# Recognition of a ChsH2 OB-fold strand by a minibinder

The starting design, a 64-residue minibinder, laid its second strand along a strand of a bacterial ChsH2 C-terminal OB-fold domain-containing protein, with its helix resting alongside. All structures and binding effects were computed, and none was measured by experiment.

Target sequence: MSRRAPHLTHERTYFMSEENAASGPLPVVDFLKLPEGGDPFLEGHKCSSCDAVYLGERKACSKCGARGTIEATKLANTGTLYVYSIVHRSFPGIEVPYVSAIVDLDGGGTVKGNLINVEADPEKIEFGMPVEVVYKDALGRKDREGNSYLSYFFQPRS

Starting binder: QRVFASVEIYDEEGNYLAAFELRQETPGPLDERAREFLREQVEDFLRRAREEYPNFYYNEFFFF

The predicted pose of the binder on its target:
Amino acid sequence: MSRRAPHLTHERTYFMSEENAASGPLPVVDFLKLPEGGDPFLEGHKCSSCDAVYLGERKACSKCGARGTIEATKLANTGTLYVYSIVHRSFPGIEVPYVSAIVDLDGGGTVKGNLINVEADPEKIEFGMPVEVVYKDALGRKDREGNSYLSYFFQPRS
Amino acid sequence: QRVFASVEIYDEEGNYLAAFELRQETPGPLDERAREFLREQVEDFLRRAREEYPNFYYNEFFFF
């Protein structure tokens, strides 16, 4: 899976303008969209034939085999927790424990991401619990040019 | 169901570099979605390890 910067022309810039440097955060993944003047959202790709939803672009539906039926769609910001992991060790500098989860978004799409604002304890996390998507700085991540990143996270929805 | 996974990485001289340890919780028997999630987490860790350490060795342990 590509971890490219947001869609811009694939062209090399021939000129440096005063605003060619990123003025806002970069998305941490391709399916996180940062529209100018709008709120961040997750983009999926939905088959109009069978309603299967994918995070990556594709030309044919893997579920039903239809071609030409895949269209970009805005994913819901709410969903339910399916499975999770409590991570106890990771790279130096990564705060542990943390919770990683798979969430089934309302209306379609299964997304992997961190579950925050919850104790990292199986007794405090219920399968099927309602969650919502929140968009926050990607834990201080920067690129070589000093650009920050925006990520998505899940949290309990009360 | 609970699954434990551990991945430890070492440099070419055998010195410890990092580890990735997790406990995965599933609502029932380990199905394909849960297996793929487990695999993806380990693969993500190893991919990032390759970015940070050009040469390393690793071992993996899974307990079901």

Backbone hydrogen bonds joined binder residues 19, 21, 23 and 25 to the target between Tyr84 and Ser90. Each mutant was compared with its parent, the best design up to that point.

## The strand ends and the helix face

In p.Leu17Ile/p.Thr26Leu, the binder's Leu17 had grazed target Pro92, and Thr26 had rested on Val83. Predicted binding was essentially unchanged, and the parent stayed. Ile17 found no lasting partner and Leu26 still met Val83. Several contacts elsewhere lapsed, including binder Glu8's salt bridge to target Arg89, without evident cost.

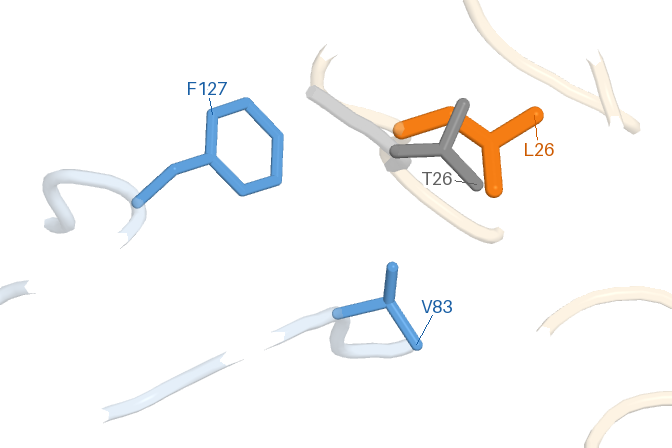
The p.Thr26Leu site near Val83 and Phe127, with the old side chain gray, the new one orange and target residues blue. Each close-up shows one of several predicted models, with close polar atoms joined by dashes; only those that persist from model to model count as bonds in the text.

The mutant p.Tyr16Arg/p.Ala49Glu replaced a hydrogen-bond partner of target Arg89 and a small side chain lying against Phe91. Computed binding went down sharply, and no reliable pose emerged. Arginine might repel Arg89, and glutamate might suit an aromatic surface poorly, but their effects could not be separated.

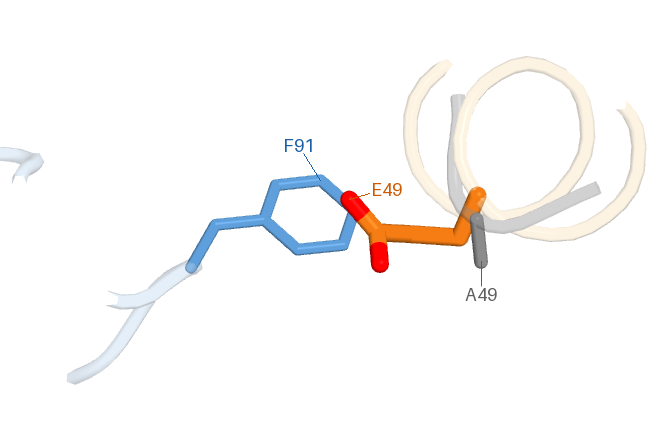
The p.Ala49Glu site by target Phe91, with the mutant overlaid on the parent's pose.

The replacement p.Gln41Leu removed a helix side chain that hydrogen-bonded to target Ser85. Predicted binding held level, so the parent remained. Leucine only brushed target Thr9, Ser85, Ser100 and Lys112, while binder Phe37 gained contact with Ser85. The hydrogen bond appeared dispensable.

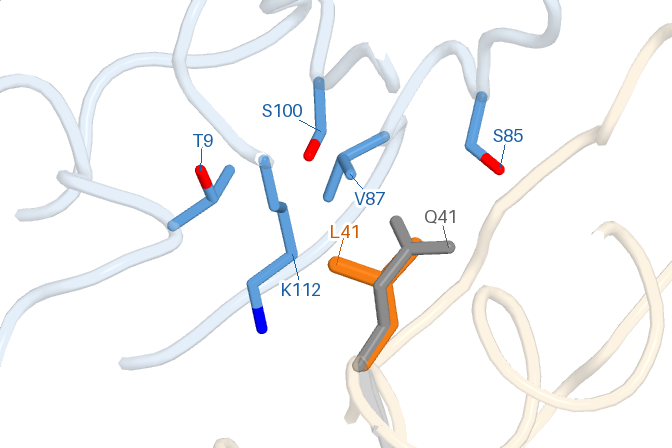
The p.Gln41Leu site among target Thr9, Ser85, Val87, Ser100 and Lys112.

With p.Phe45Trp, a ring that leaned on target Phe91 was enlarged. The mutant was a comparable predicted binder and was not adopted. Tryptophan kept that contact and hydrogen-bonded to Ser90, suggesting room for a larger aromatic group but little reward.

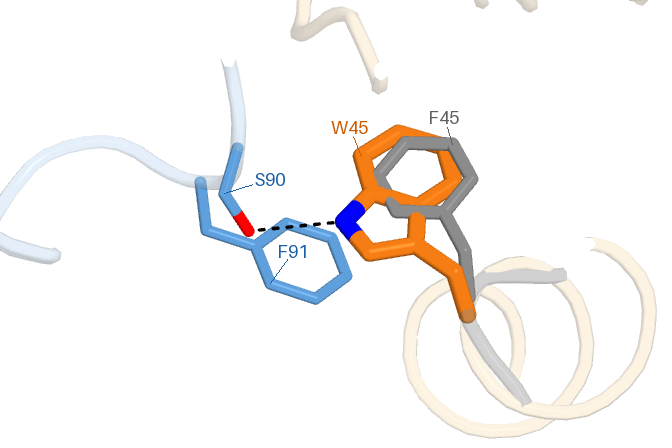
The p.Phe45Trp site beside target Ser90 and Phe91.

## The central strand and the adjoining helix

In p.Leu22Asn/p.Phe37Leu, Leu22 had covered target Ser85 and Val87, while Phe37 had spanned Val83, Tyr84, Ser100, Ala101, Ile102 and Lys112. Predicted binding was much weaker, with no dependable placement of the binder. A polar amide and a smaller side chain may together have undermined this largely nonpolar patch.

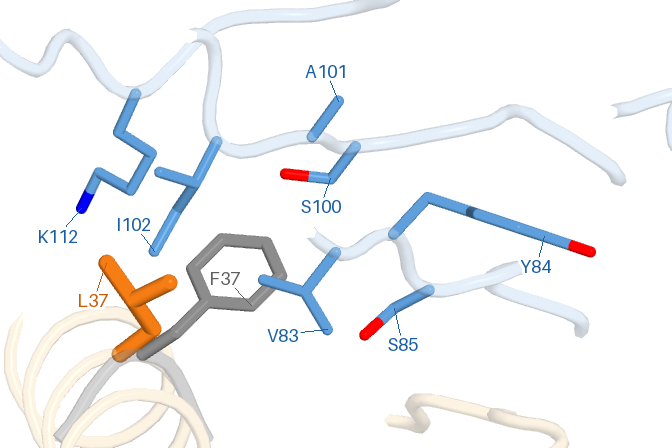
The p.Phe37Leu site, superimposed on the parent's pose, near target Val83, Tyr84, Ile102 and Lys112.

The replacement p.Arg23His altered a residue that paired with the backbone of target Ile86 and touched Pro122. Computed binding scarcely moved, leaving the parent in place. Histidine retained the pairing and traded Pro122 for contacts with Ile86 and His88, including a hydrogen bond to the latter, apparently an even exchange.

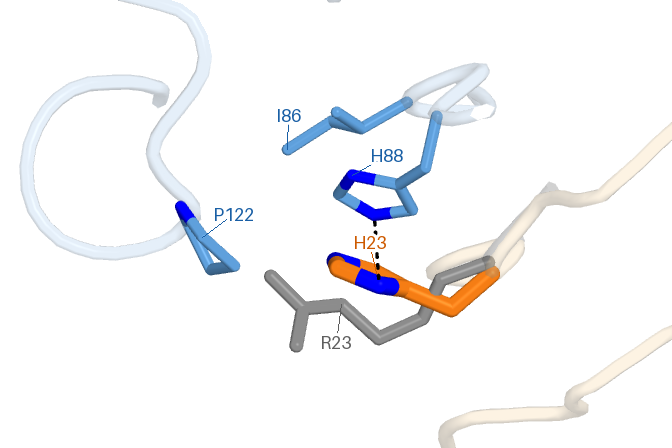
The p.Arg23His site with target Ile86, His88 and Pro122.

The mutant p.Glu21Lys/p.Phe37Trp enlarged the ring over target Val83 and Ile102 and reversed the charge of Glu21, which had formed a salt bridge with Arg89 and backbone bonds with His88 and Arg89. It was expected to be a far weaker binder. Trp37 preserved the ring's contacts and added Ser85, but Lys21 lost the backbone bonds and put positive charge near Arg89, whose bridge to binder Glu8 also vanished. Repulsion was a plausible cause, although crowding by tryptophan could not be excluded.

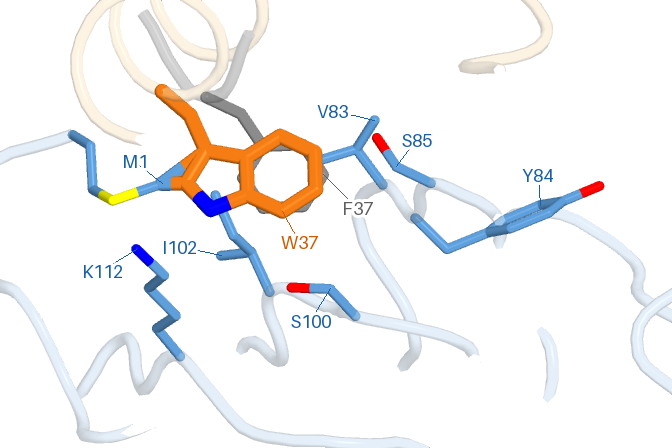
The p.Phe37Trp site amid target residues including Val83, Ser85, Ile102 and Lys112.

The helix residue replaced in p.Arg47Met had no persistent target partner. Predicted binding stayed about the same, and the parent was kept. Methionine likewise made no lasting contact, as would suit a position outside the interface.

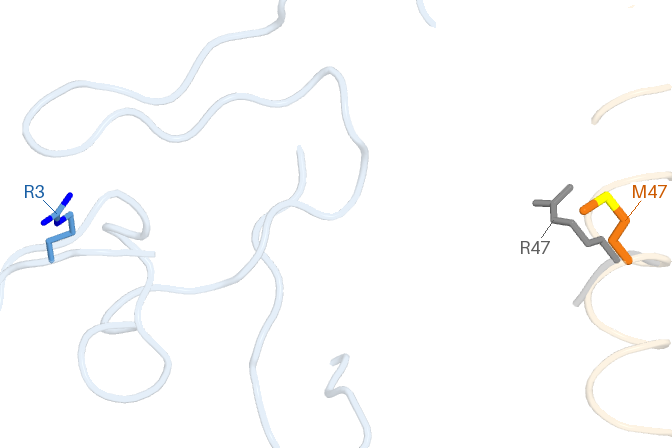
The p.Arg47Met site and target Arg3.

In p.Glu25Gln/p.Phe37Met, the Phe37 ring was exchanged along with Glu25, which had paired with target Tyr84 and lain against Tyr84, Pro122 and Phe127. The mutant was a poorer predicted binder. Gln25 kept those contacts, whereas Met37 lost Val83; elsewhere, binder Gln24's hydrogen bond to Ser85 lapsed and a few contacts formed. A flexible chain may have filled the ring's site less well, though neither replacement was isolated.

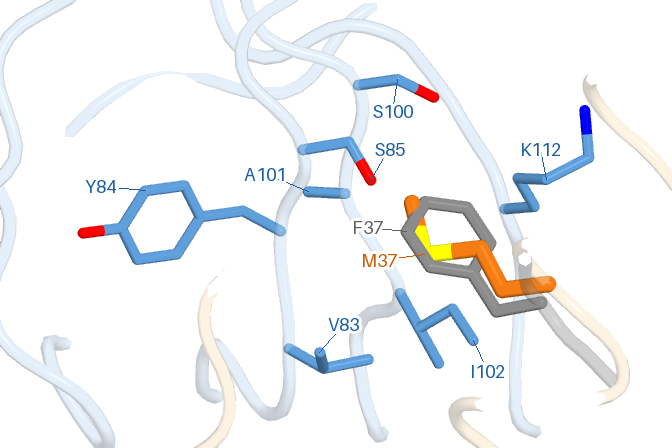
The p.Phe37Met site near target Val83, Tyr84, Ser100, Ile102 and Lys112.

The mutant p.Arg23Glu/p.Glu40Tyr changed the arginine next to target Pro122 and a glutamate that skimmed Lys112. Computed binding was much as before, and neither replacement was retained. Glu23 kept its backbone bond to Ile86 and hydrogen-bonded to His88, while Tyr40 settled against Lys112. Position 23 thus seemed tolerant of either charge.

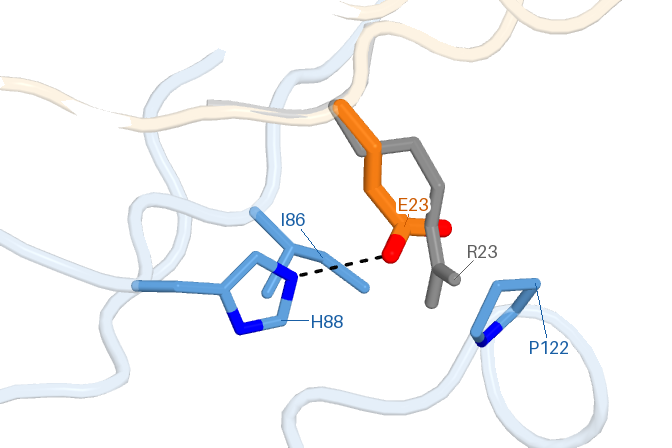
The p.Arg23Glu site with target Ile86, His88 and Pro122.

## Around the target's Phe91 and Phe127

The replacement p.Phe45Gln put an amide where a ring had met target Phe91. Predicted binding was far weaker, and the complex could not be modelled with confidence. Since tryptophan had been tolerated, the site probably needed a broad nonpolar face.

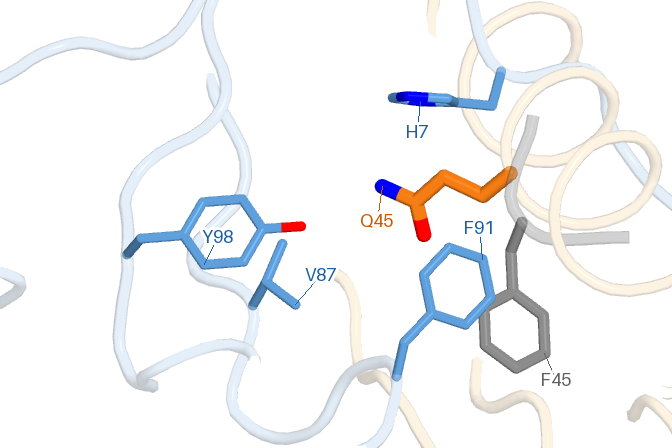
The p.Phe45Gln site among target His7, Val87, Phe91 and Tyr98.

In p.Ala19Trp, the original alanine had touched target Arg89 and shared a backbone bond with Ser90. Computed binding went down steeply. Tryptophan kept both interactions, but binder Glu8 lost its bridge to Arg89. That loss had been harmless in the first mutant, so the contacts did not explain the decline; crowding was one possibility.

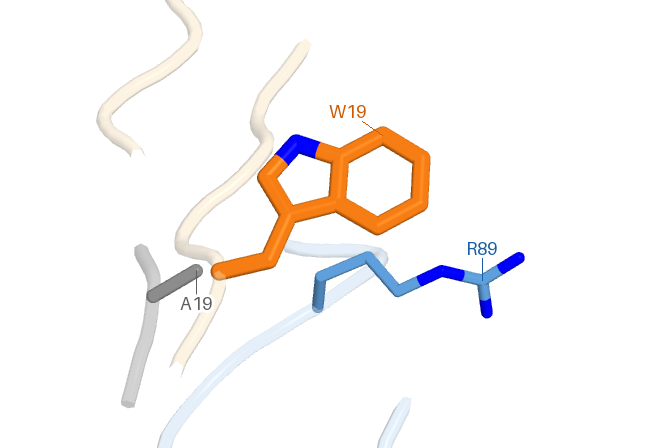
The p.Ala19Trp site beside target Arg89.

The mutant p.Glu25Tyr placed a ring where glutamate had lain among target Tyr84, Pro122 and Phe127. It was expected to be a stronger binder and became the parent. Tyr25 preserved those contacts and the backbone pairing, and also reached Ile86. An aromatic face probably covered this nonpolar cluster better than a carboxylate, or the amide tried earlier.

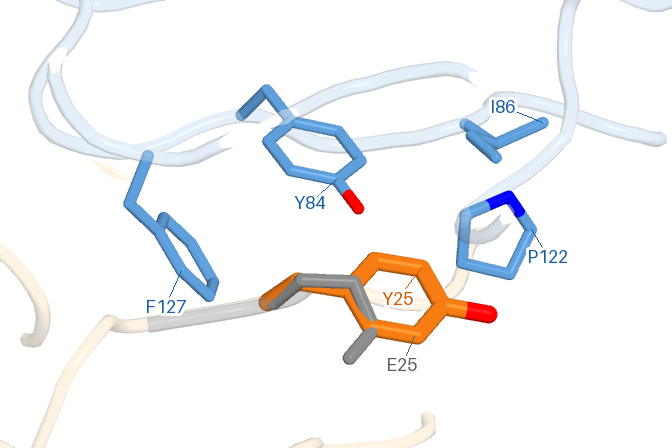
The p.Glu25Tyr site with target Tyr84, Ile86, Pro122 and Phe127.

Made on this new parent, p.Ala49Leu enlarged the small helix residue against target Phe91. Predicted binding was weaker. Leucine still touched the ring, but binder Ala18 no longer did, and the polar links from binder Glu8 and Gln24 lapsed. Extra bulk may have displaced neighbors, which could also have applied to glutamate here.

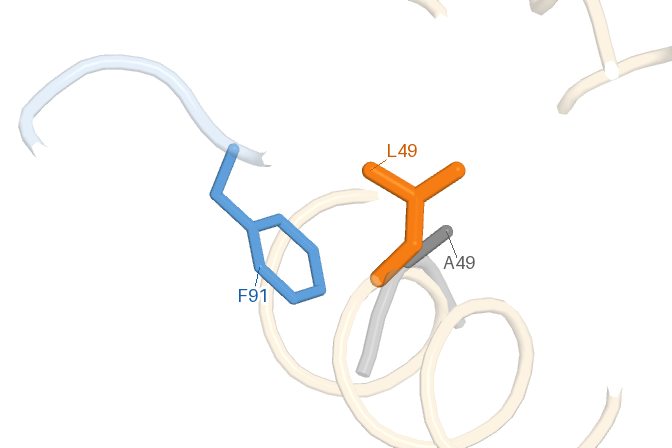
The p.Ala49Leu site against target Phe91.

## Along the target's Tyr82–Val87 stretch

In p.Leu22Phe/p.Pro27Lys, Leu22 had rested on target Ser85 and Val87, and Pro27 on Tyr82 and Phe127. Computed binding went up, and both replacements passed into the parent. Phe22 kept leucine's partners, while Lys27 retained only Phe127. Binder Phe20 gained target Ser90, and Gln24 lost its bond to Ser85. The ring may have covered Val87 more fully, but neither replacement could be credited alone.

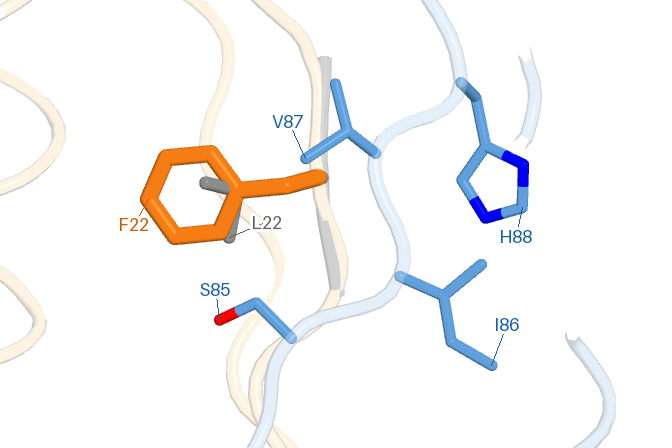
The p.Leu22Phe site along target Ser85, Ile86, Val87 and His88.

The mutant p.Thr26Ser/p.Glu40Ser shortened a residue touching target Val83 and another at the fringe of Lys112. Predicted binding showed no clear shift, so the parent stood. Ser26 only grazed Val83 and Phe127, and Ser40 hydrogen-bonded to Lys112. Having also accepted larger side chains, both positions seemed permissive.

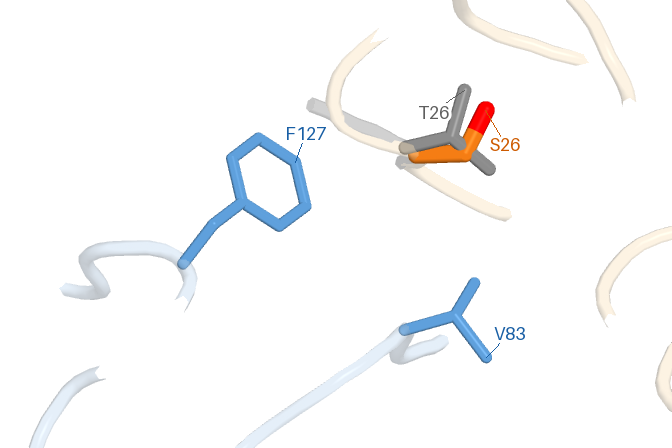
The p.Thr26Ser site near target Val83 and Phe127.

Tested alone, p.Phe37Leu removed the ring that stretched from target Val83 and Ser85 to Ile102 and Lys112. The mutant was a poorer predicted binder. Leucine held only Ile102, and a new hydrogen bond from binder Arg33 to target Thr110 did not compensate. Phenylalanine's flat shape evidently mattered beyond its nonpolar character.

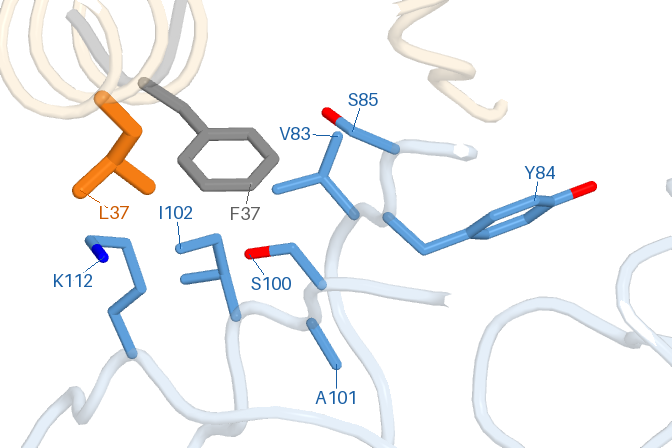
The p.Phe37Leu site among target Val83, Ser85, Ser100, Ile102 and Lys112.

## The complex and the target's preferences

The best design carried p.Leu22Phe/p.Glu25Tyr/p.Pro27Lys. Its interface was confidently modelled, and it was a better predicted binder than the starting design.

Final binder: QRVFASVEIYDEEGNYLAAFEFRQYTKGPLDERAREFLREQVEDFLRRAREEYPNFYYNEFFFF

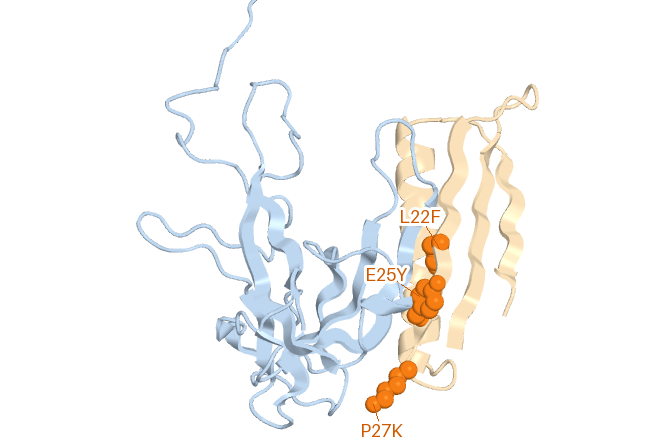
The whole final complex, with the target pale blue, the binder pale orange and side chains differing from the start as orange spheres.

The predictions favored a backbone-paired strand flanked by aromatic side chains: binder Tyr25 at the target's Tyr84–Pro122–Phe127 cluster, Phe37 over Val83 and Ile102, and phenylalanine or tryptophan at 45 against Phe91. Less directly, they supported Phe22 over Val87, accompanied by Lys27, and an acidic residue at 21 facing target Arg89. Binder positions 23, 26, 40, 41 and 47 tolerated variation. The predictions argued against bulk at 19 and 49, against losing the rings at 37 and 45 and, on the evidence of double mutants only, against a polar residue at 22 or positive charge near the target's Arg89.